User: How can an antibody grip a surface that mixes acidic side chains with exposed hydrophobic ones? The target is a DUF3006 family protein from Indiicoccus explosivorum.

Target: MKSGKYTVDSIQDGIVKLLYRPDESIEEIIPIEEFPFEVPEGLIIEVRVKDGEAFLEPLYYETMKVEQRMKAKMDELKKRK

Starting Fv: VH: QVQLVQSGAEVKKPGSSVKVSCKASGGSLSIYKLSWVRQAPGQGLEWMGWIAPLYGRTNYAQKFQGRVIITADESSNTAYMELNSLKSEDTAVYYCAKRENLDEGVVFVLGTDRLSIWGQGTMVTVSS VL: DIVLTQTPLSLPVSLGDQASISCRSSQSLLHSNGNTFLHWYLQKPGQSPKLLIYKVSNRASGVPDRFSGSGSGTDFTLKISRVEAEDLGVYFCSQSDIFYPLTFGAGTKLELK

Predicted starting complex, target first:
């Protein structure tokens, strides 16, 4: 697992798929019961790998900012009609 | 250094419940997983489950699913393990245990991890 | 679930002896990234378990260098180069692989002859 930011892409049959944000062709799959926090789709997670161990931080503020930018783009498209 | 101090020994009748406490000092429990492990007399160690207190997430071993409830109270820095419908084979020493606190802020280890910090244990005896 | 099988279950020694304890896993513990989450604990009489070795060969803080761990895949070994009185007790191997529930071996009792 590479260090860096990941997005929760999907959750299917109890499996969470993470996409590596610098290169979304890199995917990680992890059972949902292994996460110590809720993992909704779209959540951005900072991962640091040290000595083969993955240390995770949910980035709620950054997730919210991305969601707000997407809403603003949709509102702009509606105004253009 | 984090220390874990557990509640005292208990004697219970079959069919009853027990709730064991585990109070942390020297560091917060809230952003770290805390496991419960039991040991029947003269037997090995058996993992029961963990809690991640900040988010209230729990993971229970299948054997205990439906009988065990692990909770935490962040204001008192205390975790609890409740085991219901007690049987004589539940006679054991119950431990809370966790990995050492990390210096790096709000960082979580994925999955269950090695246990470097242990409470002193709580003997629960189930007898008629 | 991963079963860890320890041998021997009882290991009588004299102080100063070398001791060797085996742990065999029912499945390979080698993760795709090369990590192996195999750990060793010592439980002295009347005490809680204490972490000795983590991730096969790493000594926990305060653990003397007479303790060493080795192995890979399914076969792991804990060695004590010169047994001291404080080393007596029950040794457990354990695994914490993220795809399986945490499990422990049945234990090896290190005791005086």
């Amino acid at each position: 697992m590479k260090s860096g930011k990941y997005t929760v892409d999907s959750i299917q049959d109890g499996i969470v798929k993470l996409l590596y944000r610098p290169d979304e062709s890199i995917e990680e799959i992890i059972p949902i019961e292994e996460f110590p926090f809720e993992v909704p789709e779209g959540l951005i997670i900072e991962v640091r790998v040290k000595d083969g161990e993955a240390f995770l931080e949910p980035l709620y503020y950054e997730t919210m900012k991305v969601e707000q930018r997407m809403k603003a783009k949709m509102d702009e498209l509606k105004k253009r009609k | 250094q984090v220390q874990l101090v557990q509640s005292g020994a208990e004697v219970k009748k079959p069919g009853s419940s027990v709730k064991v406490s585990c109070k942390a000092s020297g560091g917060s429990l809230s952003i770290y997983k805390l496991s419960w492990v039991r040991q029947a007399p003269g037997q090995g160690l058996e993992w029961m489950g963990w809690i991640a207190p900040l988010y209230g997430r729990t993971n229970y071993a299948q054997k205990f699913q439906g009988r065990v409830i692990i909770t935490a109270d962040e204001s008192s820095n205390t975790a609890y393990m409740e085991l219901n419908s007690l049987k004589s084979e539940d006679t054991a020493v119950y431990y809370c245990a966790k990995r050492e606190n990390l210096d790096e802020g709000v960082v979580f280890v994925l999955g269950t991890d090695r246990l470097s910090i242990w409470g002193q244990g709580t003997m629960v005896t189930v007898s008629s | 679930d991963i079963v860890l099988t320890q041998t021997p279950l009882s290991l009588p020694v004299s102080l100063g002896d070398q001791a060797s304890i085996s742990c065999r896993s029912s499945q390979s513990l080698l993760h795709s990234n090369g990590n192996t989450f195999l750990h060793w604990y010592l439980q002295k009489p009347g005490q809680s378990p204490k972490l000795l070795i983590y991730k096969v060969s790493n000594r926990a803080s305060g653990v003397p260098d007479r303790f060493s761990g080795s192995g890979s895949g399914t076969d792991f070994t804990l060695k004590i180069s010169r047994v001291e009185a404080e080393d007596l007790g029950v040794y457990f191997c354990s695994q914490s692989d993220i795809f399986y529930p945490l499990t422990f071996g049945a234990g090896t009792k290190l005791e005086l002859k």

Model: It has to cover the greasy patches while satisfying nearby charges and backbone groups. All structures and binding outcomes here come from computation, not experiment. Numbering is sequential along each chain; H: and L: mark the antibody's heavy and light chains, and target residues have no prefix.

User: What does H:F108->Y/H:V109->L do? In CDR-H3, H:F108 contacts P36, F37 and P58 and pairs backbones with L56, while H:V109 touches F55.

Model: Predicted affinity increases, and both mutations carry forward. Tyrosine keeps P36 and the backbone bond but loses the other contacts. Leucine reaches E53 as well as F55, which may help, though neither mutation is isolated.

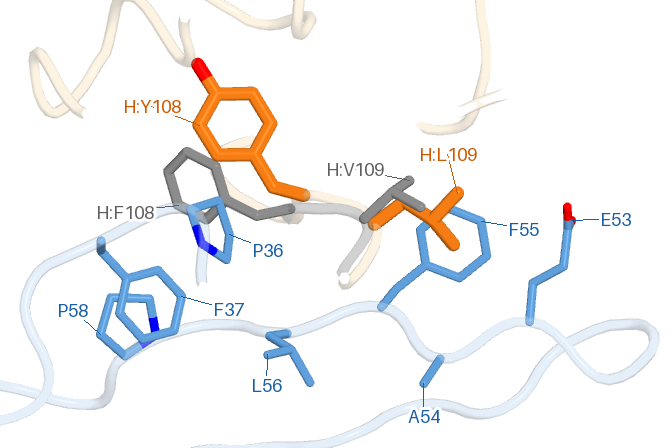
H:F108->Y/H:V109->L near P36, F55 and L56, with old side chains gray, new ones orange and target residues blue. These views use one predicted model apiece and draw its polar contacts as dashes; a bond that most other predictions lack is treated as absent in the text.

User: And H:V107->M, where valine touches only F55?

Model: A predicted gain makes this the best design so far. Methionine contacts E46, V47, R48, F55, L56 and E57; its long, flexible side chain probably spreads over strand surface that valine cannot reach.

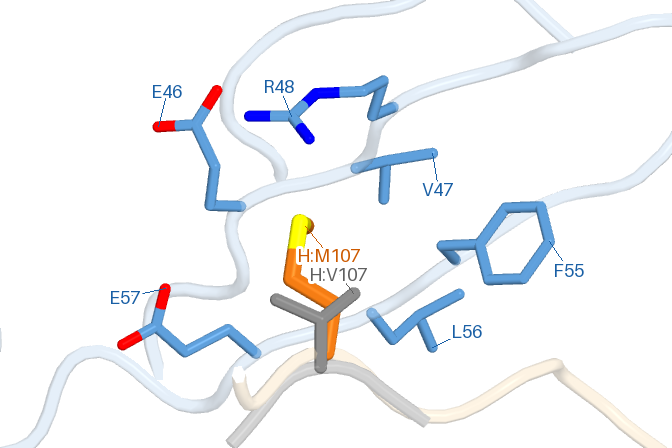
H:V107->M among E46, V47, R48, F55, L56 and E57.

User: H:Y108 rests on P36 and bonds to L56's backbone. What about H:Y108->P?

Model: Predicted affinity decreases. Both contacts survive, but H:E104, H:V106 and H:M107 each lose one, suggesting that proline's rigid ring distorts the loop.

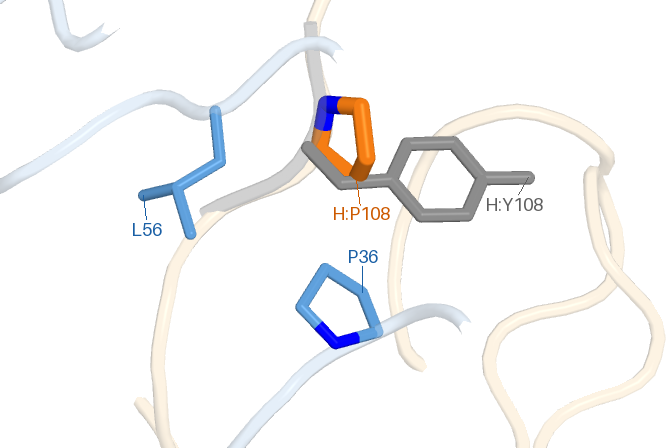
H:Y108->P beside P36 and L56.

User: How does H:R57->V/H:E104->K fare? H:R57, in CDR-H2, hydrogen-bonds to the I32 and F35 backbones, contacts P36 and F37, and pairs with E38. H:E104 touches F55 and forms salt bridges with R48 and K50.

Model: The predicted loss is large, and no reliable pose emerges. Valine cannot replace arginine's polar bonds, and lysine would face positive charges; either could be responsible.

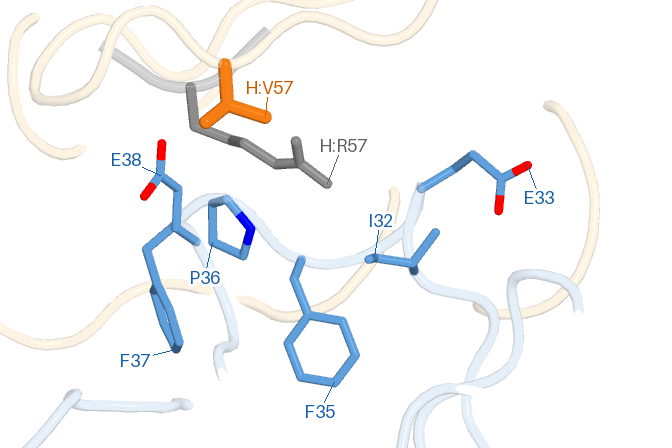
H:R57->V with I32, F35, P36, F37 and E38.

User: What about H:A52->G/H:Y55->L? In CDR-H2, the alanine touches P36, and the tyrosine F37, P58 and Y60.

Model: This variant brings a predicted loss. Glycine makes no lasting contact, leucine shifts to P36, F37 and E38, and H:R57 stops packing against P36 and F37. The smaller side chains seem to let the loop settle less favorably.

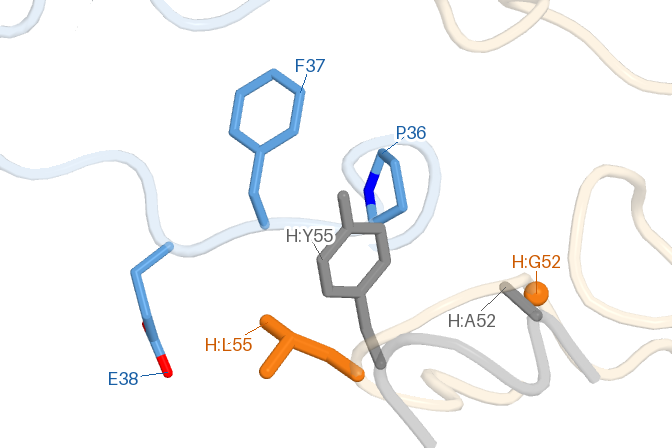
H:A52->G/H:Y55->L near P36, F37 and E38, with the old binder laid onto the new pose.

User: L:F99, in CDR-L3, lies against P31. Does L:F99->L matter?

Model: Predicted affinity is essentially unchanged, so phenylalanine stays. Leucine also covers P31, suggesting that an aromatic ring is unnecessary.

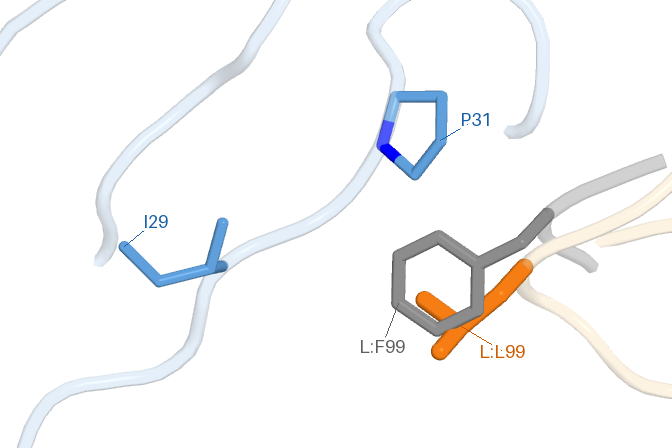
L:F99->L beside I29 and P31.

User: And H:R57->N/H:R99->N? H:R57 binds the stretch from I32 to E38, and CDR-H3's H:R99 forms a salt bridge with E53.

Model: Predicted affinity decreases sharply, leaving no dependable pose. Asparagine is shorter and neutral, so the lost salt bridges are a plausible cause, though the two effects cannot be separated.

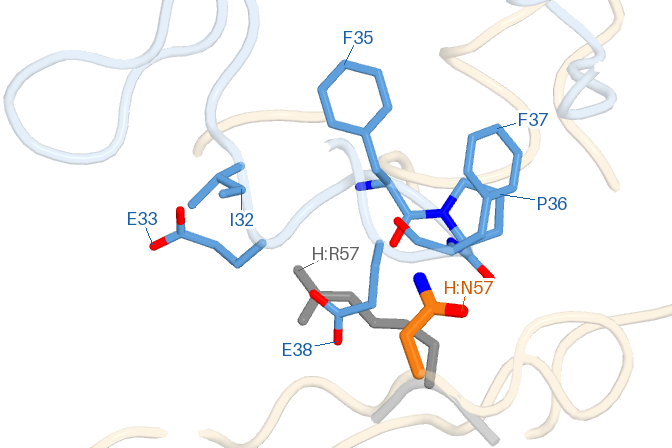
H:R57->N near I32, F35 and E38, with the variant laid onto the earlier design's pose.

User: What happens with H:Y55->D/H:Y108->F? H:Y55 covers F37, P58 and Y60; H:Y108 meets P36 and L56.

Model: The result is a large predicted loss, with placement uncertain. Phenylalanine occupied H:108 in the starting design, so suspicion falls on aspartate, which would put a charge against hydrophobic rings.

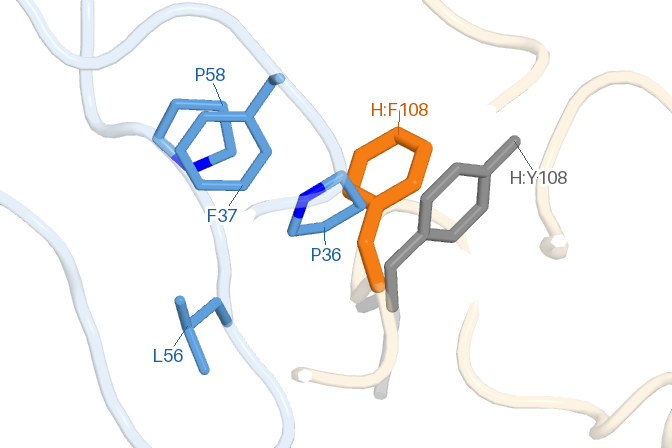
H:Y108->F with P36, F37, L56 and P58.

User: H:L110 nestles among I30, E34, F35, A54 and L56, and pairs backbones with A54. What about H:L110->F?

Model: Predicted affinity decreases greatly, and no trustworthy pose remains. The pocket probably fits leucine too closely to admit a rigid ring.

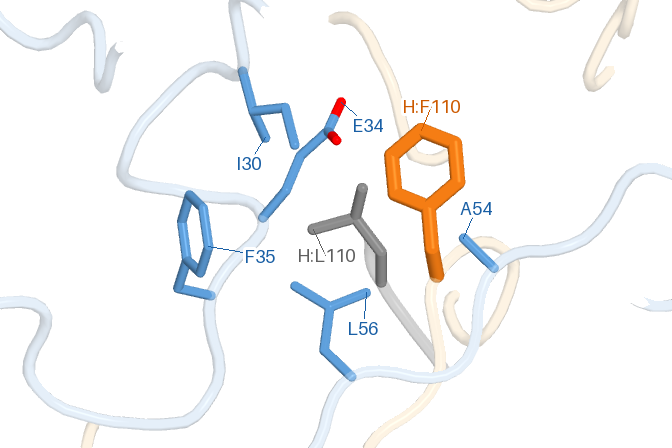
H:L110->F among I30, E34, F35, A54 and L56.

User: And H:Y108->F/L:N35->T? The tyrosine meets P36 and L56, while L:N35, in CDR-L1, grazes D51 and G52.

Model: There is a predicted loss. Phenylalanine keeps tyrosine's contacts and threonine sits against G52, so the contacts offer no clear explanation.

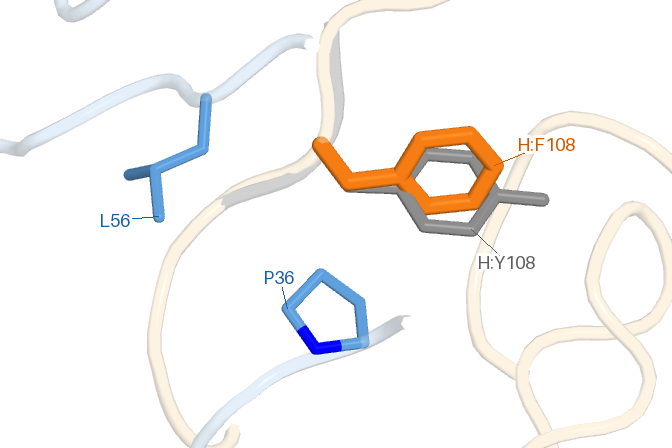
H:Y108->F beside P36 and L56.

User: What of H:Y55->F/H:R99->D, at the tyrosine covering F37, P58 and Y60 and the arginine paired with E53?

Model: A large predicted loss follows, without a credible pose. Phenylalanine keeps the ring, whereas aspartate turns attraction to E53 into repulsion, making it the likelier cause.

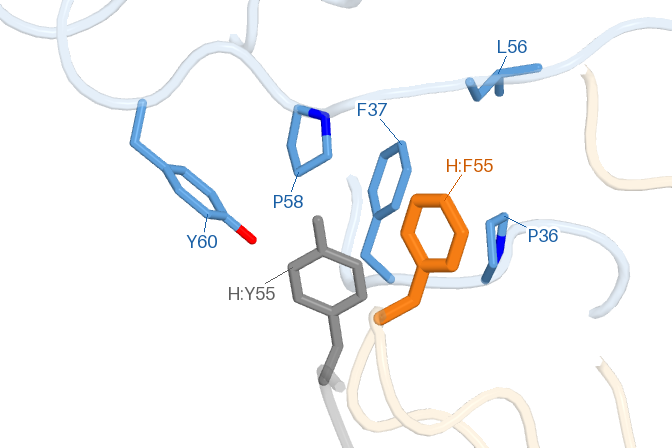
H:Y55->F near F37, P58 and Y60, with the variant laid onto the earlier design's pose.

User: H:D113, in CDR-H3, sits near the like-charged E53. What does H:D113->Y do?

Model: Predicted affinity decreases steeply, despite the removed repulsion. Tyrosine only brushes E53, while H:W50 and H:N59 lose packing against E34 and E33. These changes hardly explain so large an effect; aspartate may support the loop's shape.

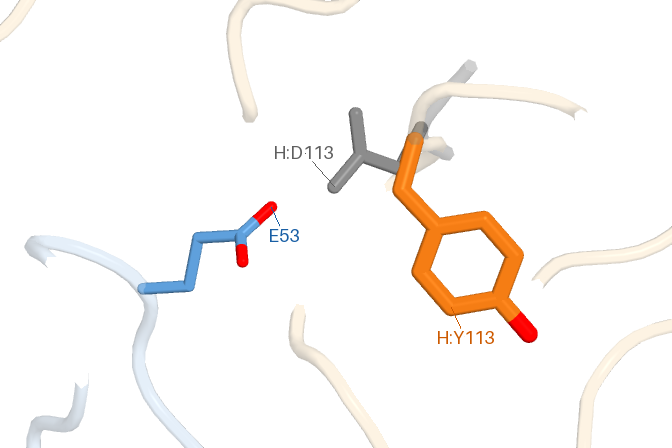
H:D113->Y beside E53.

User: How about H:N59->R/L:I98->R? H:N59 touches E33 and bonds to its backbone; L:I98 contacts E34.

Model: Predicted affinity holds about level, and neither mutation is kept. H:R59 gains a salt bridge with E34 but loses the backbone bond, L:R98 only skims M1 and E34, and H:W50 loses E34. These changes may cancel.

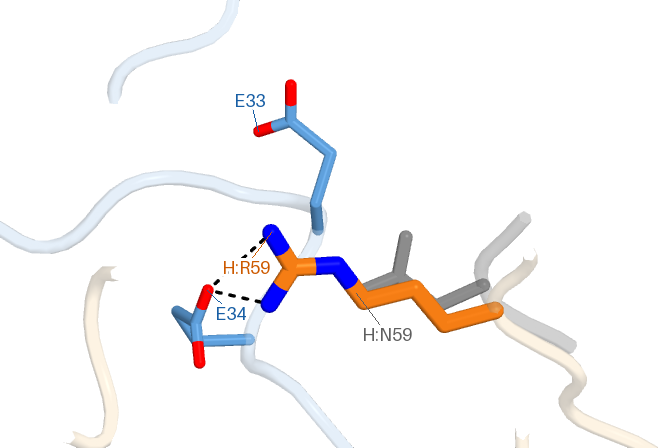
H:N59->R with E33 and E34.

User: And H:I31->N/H:L102->S? H:I31, in CDR-H1, has no persistent target contact, and H:L102 leans on F55.

Model: Predicted affinity increases, giving a new best design so far. Asparagine also stays clear, serine scarcely meets F55, and L:K55 gains a salt bridge with E53. Polar side chains may suit these peripheral positions, but the contacts leave the cause unclear.

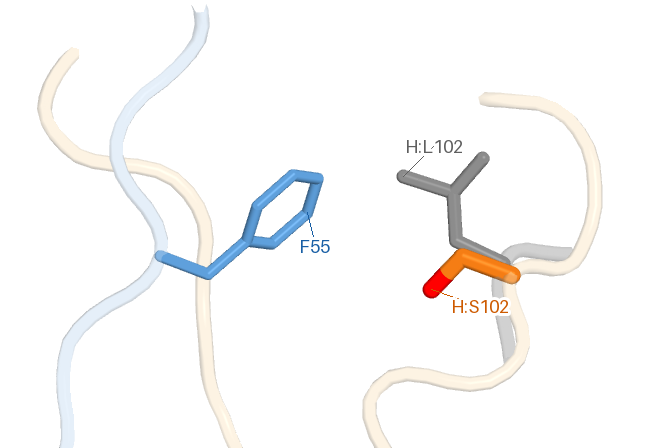
H:L102->S beside F55.

User: What about H:L110->I/H:D113->L? H:L110 contacts I30, E34, F35 and L56 and bonds to A54; H:D113 now has no stable contact.

Model: This produces a large predicted loss. Isoleucine keeps the A54 bond but loses F35, H:L113 stays clear of the target, and H:G111 loses its backbone pairing with E34. Isoleucine's branching may fit poorly, or losing aspartate may unsettle the loop.

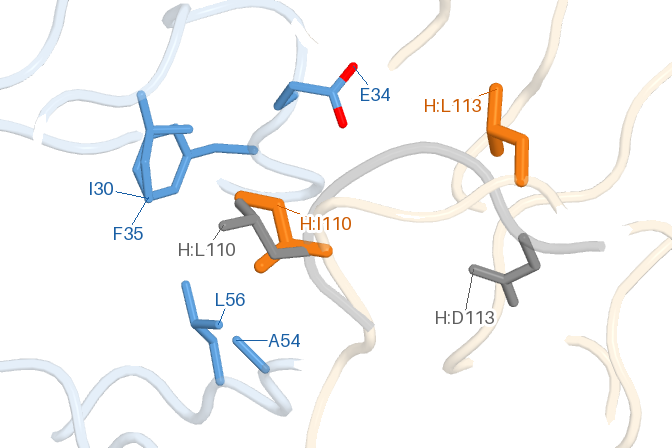
H:L110->I/H:D113->L with I30, E34, F35, A54 and L56.

User: And H:L109->V/L:F37->Y? Both old residues touch E53, and H:L109 also contacts F55.

Model: Predicted affinity decreases. Valine retains only F55, and tyrosine trades E53 packing for a hydrogen bond to G52's backbone. Reduced packing around E53 is a possible reason.

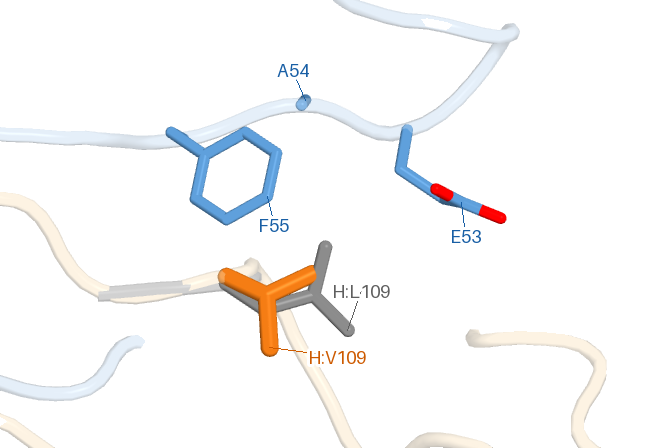
H:L109->V with E53, A54 and F55.

User: Which design comes out best, and what does this target want?

Model: The best carries H:I31->N/H:L102->S/H:V107->M/H:F108->Y/H:V109->L, with a large predicted gain over the start and a confidently modelled interface.

Final Fv: VH: QVQLVQSGAEVKKPGSSVKVSCKASGGSLSNYKLSWVRQAPGQGLEWMGWIAPLYGRTNYAQKFQGRVIITADESSNTAYMELNSLKSEDTAVYYCAKRENSDEGVMYLLGTDRLSIWGQGTMVTVSS VL: DIVLTQTPLSLPVSLGDQASISCRSSQSLLHSNGNTFLHWYLQKPGQSPKLLIYKVSNRASGVPDRFSGSGSGTDFTLKISRVEAEDLGVYFCSQSDIFYPLTFGAGTKLELK

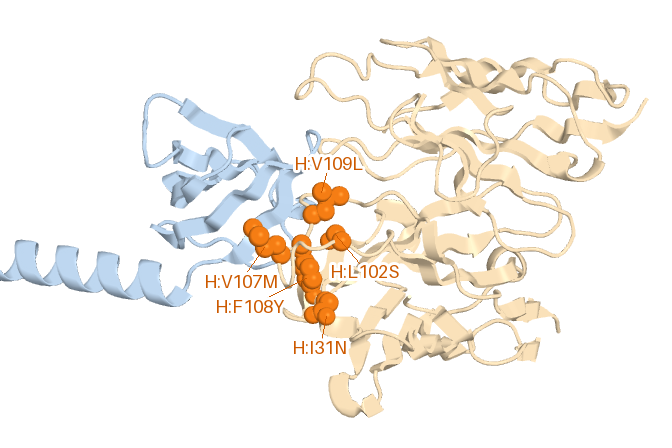
The final complex, with the target pale blue, the binder pale orange and side chains that differ from the start as orange spheres.

The predictions favor a CDR-H3 that pairs backbones with A54, L56 and E34 while covering the hydrophobic surface around them. That means a long, flexible methionine at H:107, the only mutation to give a gain alone, with tyrosine at H:108 and leucines at H:109 and H:110. Mostly from paired mutations, they also favor an aromatic H:55 against F37 and P58, arginines at H:57 and H:99 facing E38 and E53, and an acidic H:104 facing R48. Small polar residues suit H:31 and H:102, and L:99 accepts leucine or phenylalanine.

They argue against proline at H:108, a ring at H:110, reversing paired charges, and replacing H:D113 with a bulky residue, even though it makes little contact.